Biochemist: Which sequences are we starting from?

Structural biologist: The target is an Nbr1 FW domain-containing protein from Levilinea saccharolytica: MQVDAPTSTAVPTLTRPVTSGGGGGSVKATATSSYTDQAKILSTSPQDYSNMPAGRDFDAVWVLKNVGKRAWDTTFYIRHAGGNLKGANTDLVFLPKDVPVNGSVEMTVDFNAPSTPGAYTSYWELVNDDGVAFYRFYITINVPK

The starting design is a 74-residue minibinder: VRVFKNKEEFKEFARSKNRYFAHLRRMLRRYRAIHGDGGSSSFYRSIQRELRRISEEMQENREEFFRRRRRRRQ

Computed backbone of the complex, before any changes:
């Protein structure tokens, strides 16, 4: 018997050996399980499934926490990793500062809402100084009719 | 494409480019706040092109850095 607590949807993604943070993806692609680099999402802005009028320029901001075993530095970056929404001007953003263990960082990507109504998802990955993706996250917006 | 001597040099490159990128993005936000959606302005579009150019530069230099790093490794 499970209480409908957040654990039934959030926790299983963290116990898998793959990236987590609310993104879909194949578990097979990231079996390198080194927990030296590990992240957790603290917030996403705009809120998931926010309405964005067609053509609207907006920023997505993810707050990522370092829950691994070493500091992140500015050779770490996020990159676009799929979905039907791409960044308006970039597919890659370096970390703006060093992030100590248990520290956090805001990662911002600008977008332009598509013209066709519907739901749009942009998948992104956090990548370490060896070029290894170790955390996957996303944002979904809704373009209303 | 630059050849970086070590990780620290690449880190400095990345930090510098990220600051400039962030500056240009602030310009787009301010423009939008004043003029509304700016997709039709030649000025707005020129800033978007520069952002895209910087993004490509960062990606190319990153790929080369990791390629060279892998080659030097055993």
């Amino acid at each position: 018997m499970q209480v409908d607590a957040p654990t039934s949807t959030a926790v299983p993604t963290l116990t898998r050996p793959v990236t987590s943070g609310g993104g879909g993806g194949s578990v097979k692609a990231t079996a390198t399980s080194s927990y030296t680099d590990q992240a957790k999402i603290l917030s996403t802005s705009p809120q998931d499934y926010s309405n964005m009028p067609a053509g609207r320029d907006f920023d997505a901001v993810w707050v990522l926490k370092n829950v691994g075993k070493r500091a992140w530095d500015t050779t770490f970056y996020i990159r676009h990793a799929g979905g039907n929404l791409k960044g308006a001007n970039t597919d890659l953003v370096f970390l703006p500062k060093d992030v100590p263990v248990n520290g956090s960082v805001e990662m911002t990507v600008d977008f332009n809402a598509p013209s066709t109504p519907g739901a749009y998802t942009s998948y992104w990955e956090l990548v370490n100084d060896d070029g290894v993706a170790f955390y996957r996250f996303y944002i979904t917006i809704n373009v209303p009719k | 494409v630059r050849v970086f001597k070590n990780k620290e040099e690449f880190k400095e490159f990345a930090r510098s480019k990220n600051r400039y990128f962030a500056h240009l993005r602030r310009m787009l936000r301010r423009y939008r706040a004043i003029h509304g959606d700016g997709g039709s302005s030649s000025f707005y579009r020129s800033i978007q092109r520069e952002l895209r150019r910087i993004s490509e530069e960062m990606q190319e230099n990153r790929e080369e850095f990791f390629r060279r790093r892998r080659r030097r490794r055993q």

Biochemist: What is the site like?

Structural biologist: Two binder helices lie across the target's strands and loops. The target offers a hydrophobic patch around Tyr77, Leu92, Val93 and Phe94, flanked by threonines and by acidic residues such as Asp57, Asp59, Asp73, Asp110, Asp129 and Asp130. All structures and effects here are computed, so a prediction decides each outcome, not an assay. Each step is compared with the baseline, the best design so far.

Biochemist: What does Ala14→Val/Arg62→Tyr do?

Structural biologist: It is predicted to boost binding and becomes the baseline. On helix 1, Val14 keeps alanine's contact with target Phe94 and adds Thr74. On helix 2, Arg62 hydrogen-bonds to target Tyr77 but sits near the like-charged Arg79; tyrosine packs against both Tyr77 and Phe94. Fuller coverage of the patch and less repulsion may both contribute.

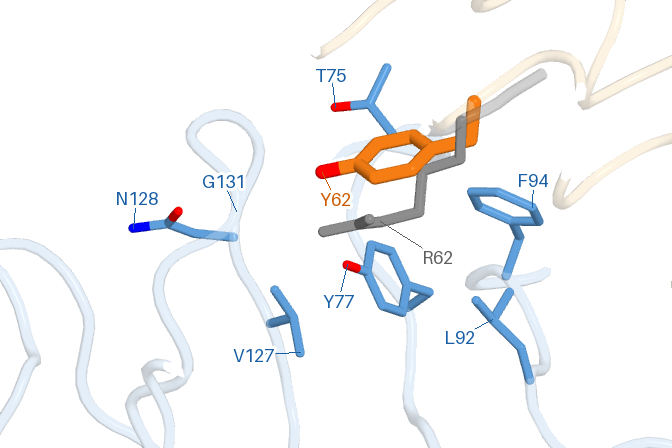
Arg62→Tyr near target Tyr77 and Phe94, with the old side chain gray, the new one orange and target residues blue. These views use one predicted model apiece and draw its polar contacts as dashes; only those that persist from model to model count as bonds in the text.

Biochemist: And Phe66→Met?

Structural biologist: Predicted binding gets a large boost, and we keep the change. This helix 2 residue goes from touching target Asp130 and Gly131 to touching only Asp130. A flexible chain may suit that polar loop better than a rigid ring, though the contacts alone don't explain the gain.

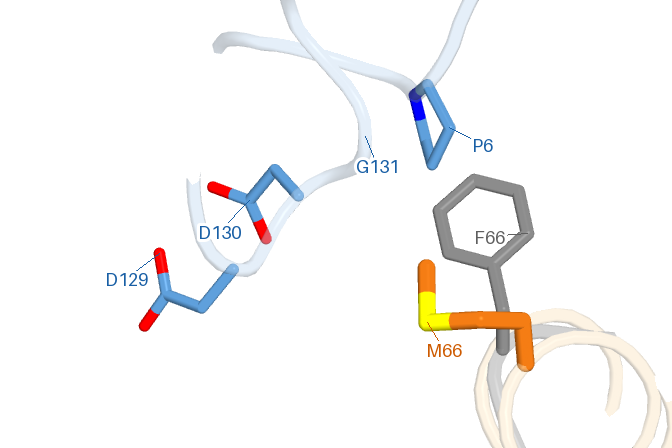
Phe66→Met beside target Asp129, Asp130 and Gly131.

Biochemist: How about Val14→Met/Asn18→Gln/Arg32→His?

Structural biologist: That is predicted to diminish binding sharply, with no reliable placement on the target. In the baseline, Val14 rests on target Thr74 and Phe94, Asn18 hydrogen-bonds to the Leu95 backbone, and Arg32 pairs with Asp59. Longer side chains could crowd the first two sites, while histidine has less reach and charge than arginine.

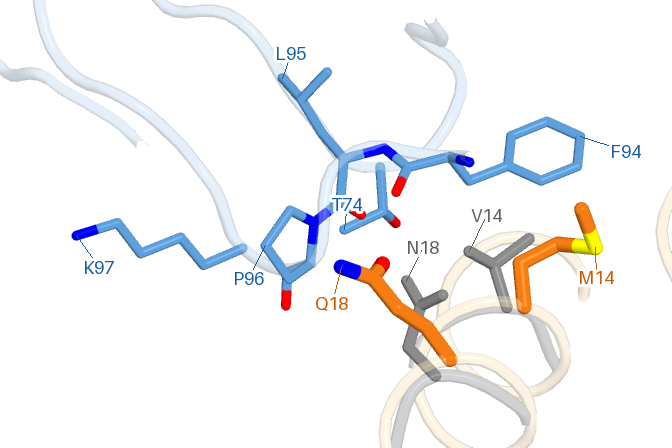
Asn18→Gln and Val14→Met laid onto the baseline pose, near target Thr74, Phe94 and Leu95.

Biochemist: What about Gly39→Ala?

Structural biologist: Predicted binding is essentially unchanged, so the baseline stays. Neither residue makes steady contact with the target from this spot in the binder's loop.

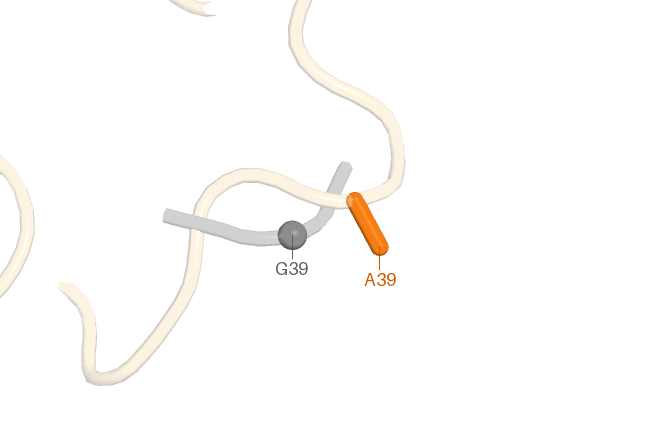
Gly39→Ala, with no target residue close enough to draw.

Biochemist: What comes of Arg25→Met/Arg29→Lys/Arg52→Lys?

Structural biologist: Together they are predicted to boost binding, and all three carry forward. On helix 1, Met25 keeps arginine's packing on target Thr108 and adds Asp110, whereas Lys29 loses the salt bridge to Asp59. On helix 2, Lys52 still touches target Asn89 but without a hydrogen bond. Elsewhere, binder Phe21 reaches target Val93 and binder Arg32 pairs with Asp110. These gains may outweigh the losses, but no single change can take the credit.

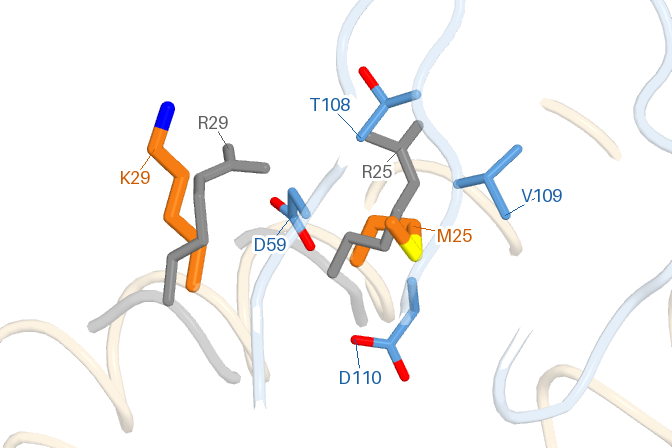
Arg25→Met and Arg29→Lys near target Asp59, Thr108 and Asp110.

Biochemist: And Tyr44→Arg/Met58→Trp/Arg70→Gln?

Structural biologist: Binding is predicted to diminish greatly, and the complex becomes uncertain. In the baseline's helix 2, Tyr44 lies against target Asp57 and Met58 against Phe94, while Arg70 has no steady partner. Tryptophan may be too bulky for the patch, though losing Tyr44 could matter too.

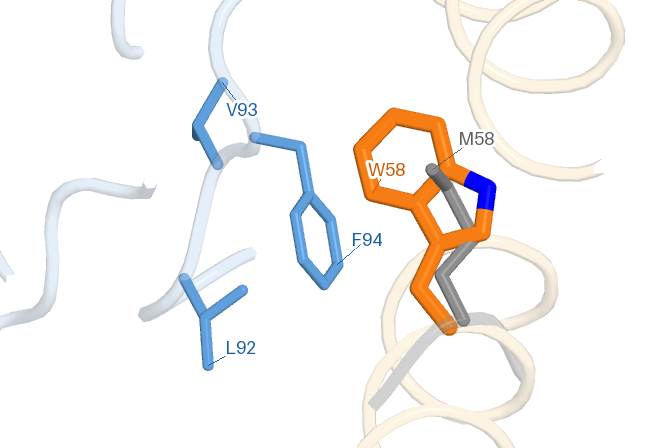
Met58→Trp laid onto the baseline pose, by target Leu92, Val93 and Phe94.

Biochemist: How does Phe21→Leu/Asp37→Leu fare?

Structural biologist: The prediction is for much diminished binding. Phe21 covers target Thr90 and Val93, and Asp37, in the binder's loop, forms a salt bridge with target Arg56 and a hydrogen bond to the Asp57 backbone. Neither leucine holds a steady contact. One probably lacks the ring's reach, and the other cannot make those polar bonds.

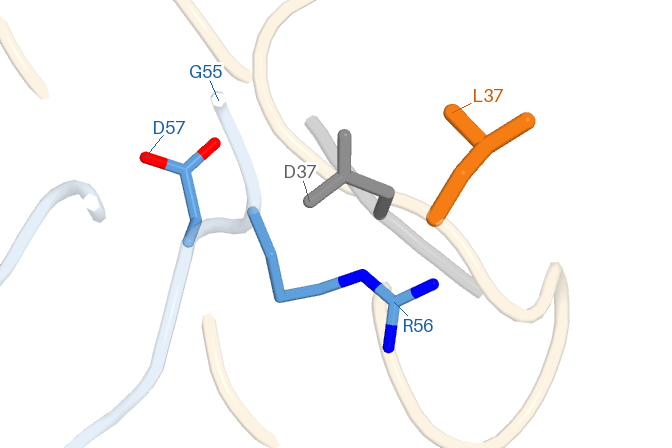
Asp37→Leu near target Gly55, Arg56 and Asp57.

Biochemist: What happens with Gly38→Asn/Ser55→Tyr?

Structural biologist: They are predicted to diminish binding heavily, leaving no dependable pose. In the baseline, the backbone of loop residue Gly38 hydrogen-bonds to target Asp57. Ser55 on helix 2 sits against target Thr90 and bonds to the Leu92 backbone, a close approach that may leave no room for a ring.

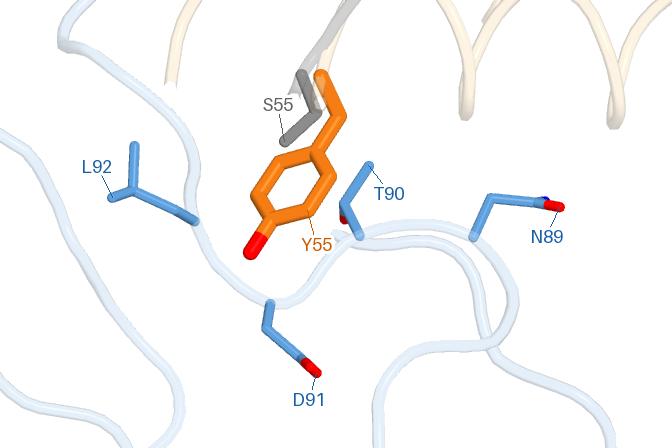
Ser55→Tyr beside target Thr90, Asp91 and Leu92.

Biochemist: And Lys7→Arg/Phe21→His/Arg45→Leu?

Structural biologist: Predicted binding diminishes steeply, with no trustworthy pose. In the baseline, Lys7 on helix 1 pairs with target Asp73 and Asp129, and Arg45 on helix 2 with Asp57. Arginine preserves the first charge, but leucine removes the second, and histidine may be too polar to replace Phe21 against target Val93.

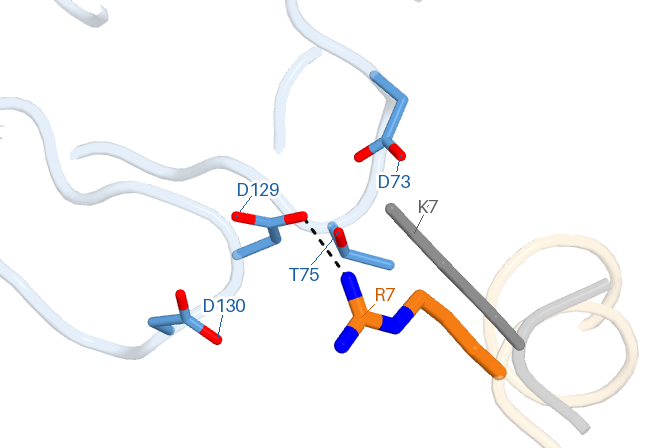
Lys7→Arg near target Asp73, Thr75 and Asp129.

Biochemist: What about Met25→Thr/Arg45→Tyr/Ser55→Ile?

Structural biologist: This set is predicted to diminish binding severely, and its placement is unresolved. Threonine may fall short of target Thr108 and Asp110, which Met25 reaches. Tyrosine cannot replace Arg45's salt bridge, and isoleucine lacks the hydroxyl Ser55 offers to the target's backbone.

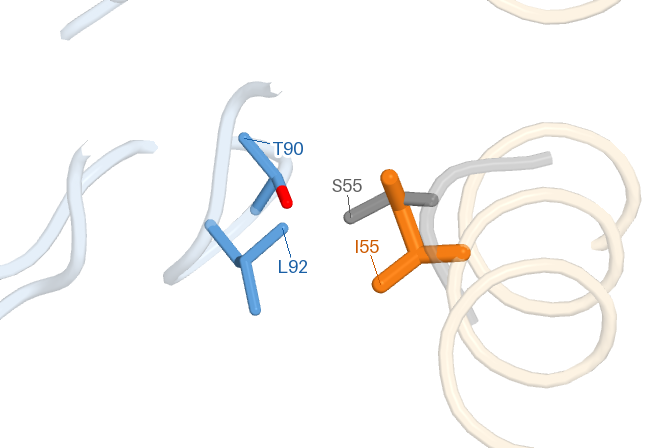
Ser55→Ile beside target Thr90 and Leu92.

Biochemist: How does Gly36→Tyr/Asp37→Gln/Gln59→Tyr turn out?

Structural biologist: Expect greatly diminished binding. In the binder's loop, Tyr36 packs on target Arg56, which glycine only grazes, but Gln37 gives up aspartate's salt bridge and hydrogen bond. On helix 2, Tyr59 touches target Leu92 just as glutamine does. The added packing apparently cannot offset the losses, which include binder Phe21's contact with target Val93.

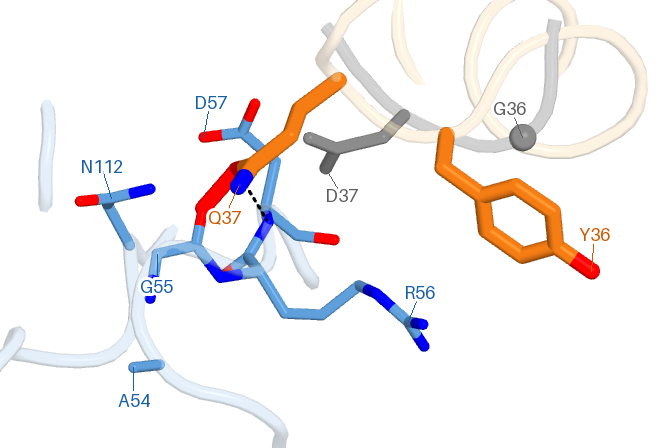
Asp37→Gln and Gly36→Tyr near target Gly55, Arg56 and Asp57.

Biochemist: And Lys11→Thr/Arg45→Lys/Leu51→Tyr?

Structural biologist: A large drop in binding is predicted. On helix 1, Thr11 trades lysine's packing and salt bridge with target Asp73 for a backbone hydrogen bond to Thr74. Lys45 stays positive yet loses target Asp57, so charge alone seems insufficient there. Tyr51 on helix 2 adds target Thr90 to leucine's contact with Asn89, but binder Phe21 and Met25 each lose a partner.

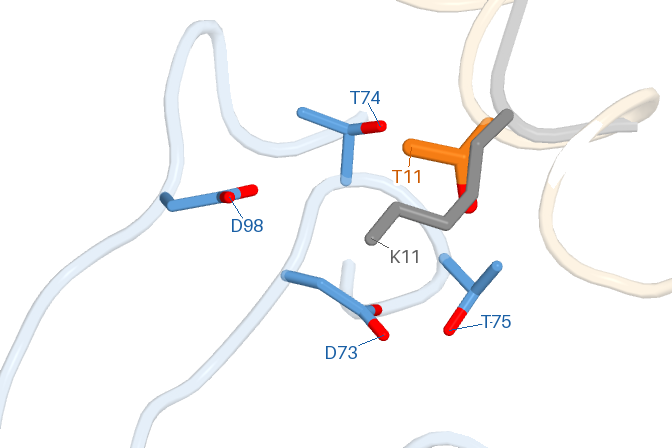
Lys11→Thr near target Asp73, Thr74 and Thr75.

Biochemist: What does Tyr44→Phe/Lys52→Glu/Arg73→Tyr give?

Structural biologist: It is predicted to diminish binding strongly, with no convincing pose. Phenylalanine removes a hydroxyl near target Asp57, glutamate puts negative charge by Asn89, and tyrosine cannot keep binder Arg73's salt bridge to target Asp130. Shedding this much positive charge plausibly hurts against so acidic a surface.

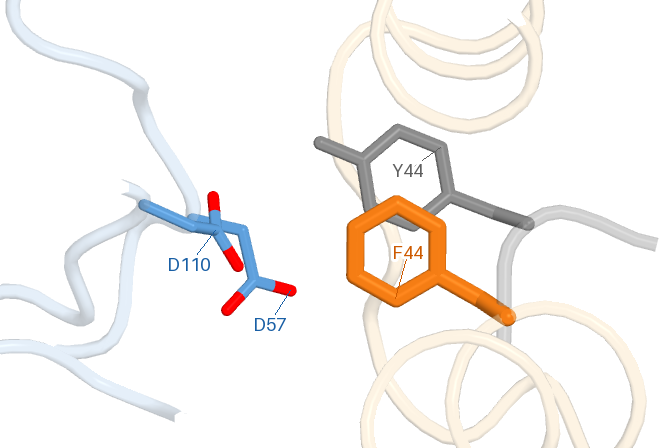
Tyr44→Phe near target Asp57 and Asp110.

Biochemist: And Gln48→Ser?

Structural biologist: By itself, it is predicted to diminish binding drastically, and the pose is no longer reliable. From helix 2, Gln48 packs against target Asn89 and hydrogen-bonds to Asp110. Serine is polar too, but probably too short to span them.

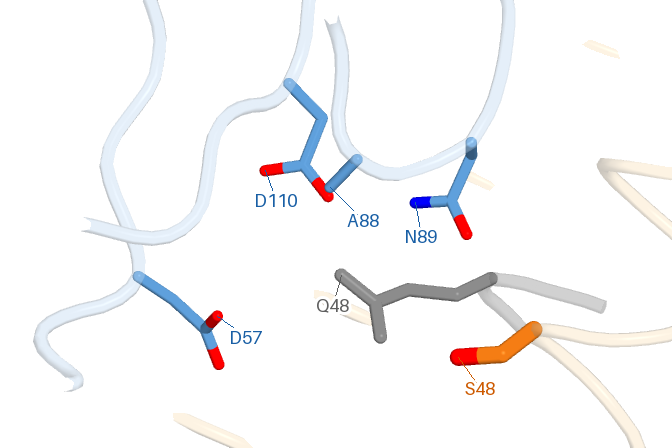
Gln48→Ser near target Asn89 and Asp110.

Biochemist: What about Lys11→Arg/Val14→Ala/Met25→Tyr?

Structural biologist: Binding is expected to diminish a great deal, and the binder's placement is uncertain. Arginine keeps the charge that pairs with target Asp73 but alters its shape. Alanine trims the packing on target Thr74 and Phe94, and tyrosine may fit Thr108 less well than flexible methionine.

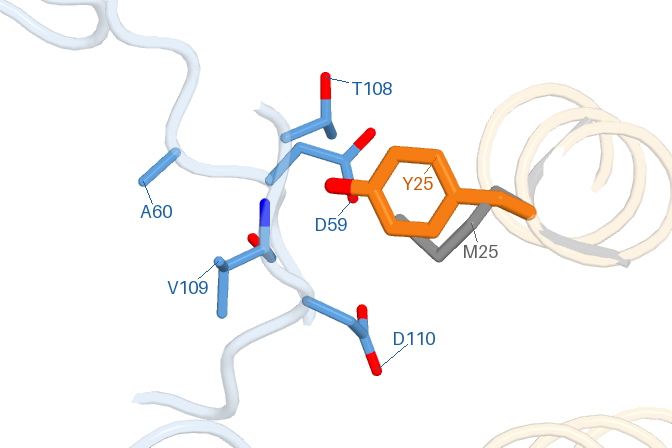
Met25→Tyr laid onto the baseline pose, near target Thr108, Val109 and Asp110.

Biochemist: How about Arg32→Phe/Met58→Arg/Tyr62→Met?

Structural biologist: They are predicted to diminish binding sharply, again without a credible pose. Phenylalanine cannot form Arg32's salt bridges to target Asp59 and Asp110. Arg58 would bring charge against target Phe94, and Met62 removes the ring lying on Tyr77 and Phe94. Any of these could be responsible.

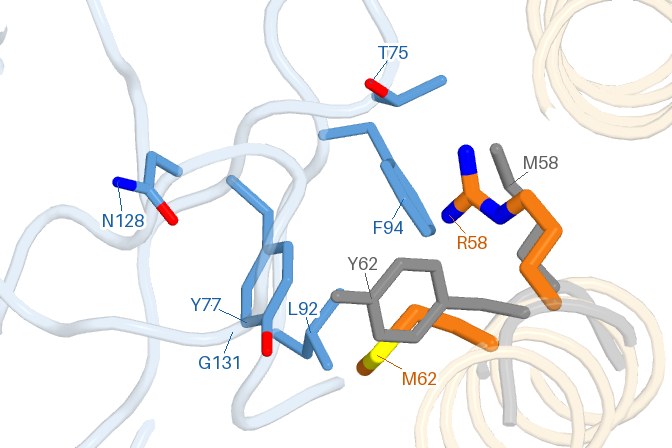
Tyr62→Met and Met58→Arg near target Tyr77, Leu92 and Phe94.

Biochemist: And Phe21→Tyr/Arg69→Tyr?

Structural biologist: The pair is predicted to diminish binding, so the baseline stands. Tyr21 only brushes target Thr90 and Val93, perhaps because its hydroxyl is hard to accommodate. On helix 2, Tyr69 loses arginine's salt bridge to target Asp130 and its hydrogen bond to the Asp129 backbone.

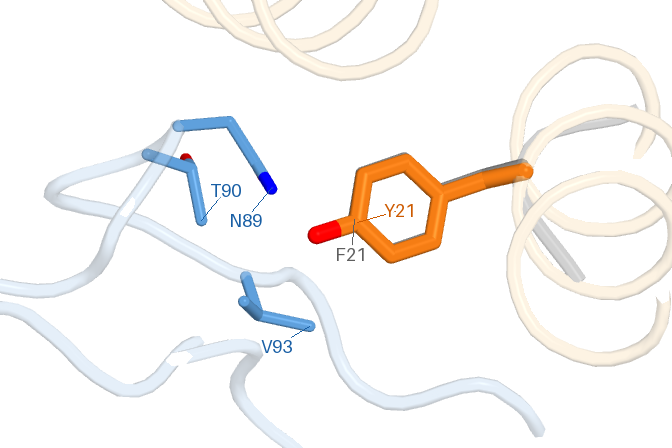
Phe21→Tyr near target Asn89, Thr90 and Val93.

Biochemist: What happens with Arg15→Asp/Lys29→Arg/Gly39→Ala?

Structural biologist: They are predicted to boost binding greatly and become the baseline. On helix 1, Asp15 hydrogen-bonds to target Thr74, which arginine hardly touches, and Arg29 restores the salt bridge to Asp59. Binder Lys11 switches its salt bridge from target Asp73 to Asp98, while binder Asp37 loses its packing on Arg56. Ala39 merely skims target Asp57 and is neutral in its earlier solo step, so the other two changes are likelier contributors.

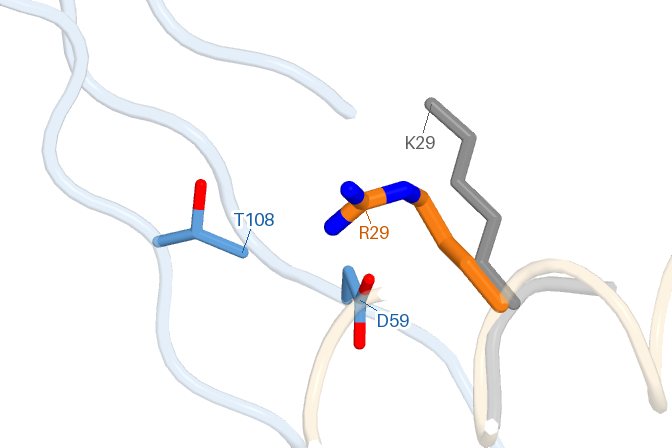
Lys29→Arg near target Asp59 and Thr108.

Biochemist: Which design is best overall?

Structural biologist: That one, with a confidently modelled interface and predicted binding far above the start. It carries Ala14→Val/Arg15→Asp/Arg25→Met/Gly39→Ala/Arg52→Lys/Arg62→Tyr/Phe66→Met, with Arg29 back in place: VRVFKNKEEFKEFVDSKNRYFAHLMRMLRRYRAIHGDGASSSFYRSIQRELKRISEEMQENYEEFMRRRRRRRQ

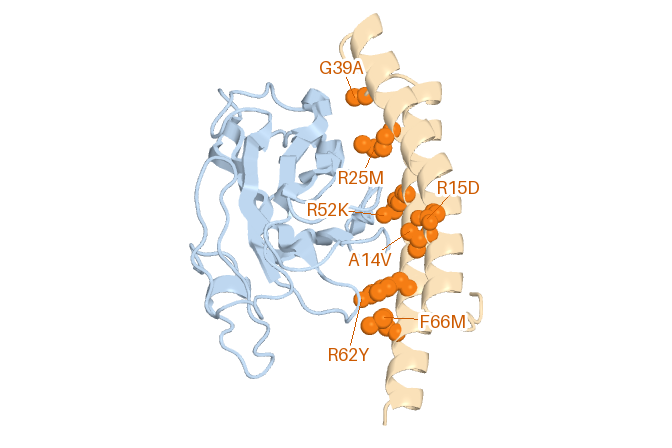
The final complex, with the target pale blue, the binder pale orange and side chains that differ from the start as orange spheres.

Biochemist: So what does this target want from a binder?

Structural biologist: The predictions favor a closely fitted hydrophobic center: binder Phe10, Val14, Met58 and Tyr62 around target Phe94, with Phe21 on Thr90 and Val93. Flexible methionines suit binder positions 25 and 66. Around that center, they favor positive side chains facing the target's aspartates: Lys7 and Lys11 near Asp73, Arg29 and Arg32 at Asp59, and Arg69 and Arg73 at Asp130. The binder's polar positions seem to need a particular length, with Asp15, Asn18 and Asp37 making hydrogen bonds, Gln48 long enough to reach target Asn89, and Ser55 staying small.

They disfavor shortening binder Gln48, adding bulk at 55 or 58, replacing Phe21, Asp37 or Arg45, and removing charges that pair with the target's aspartates. Only Phe66→Met and Gln48→Ser show an effect in isolation, so the other preferences are inferred from contacts and grouped changes.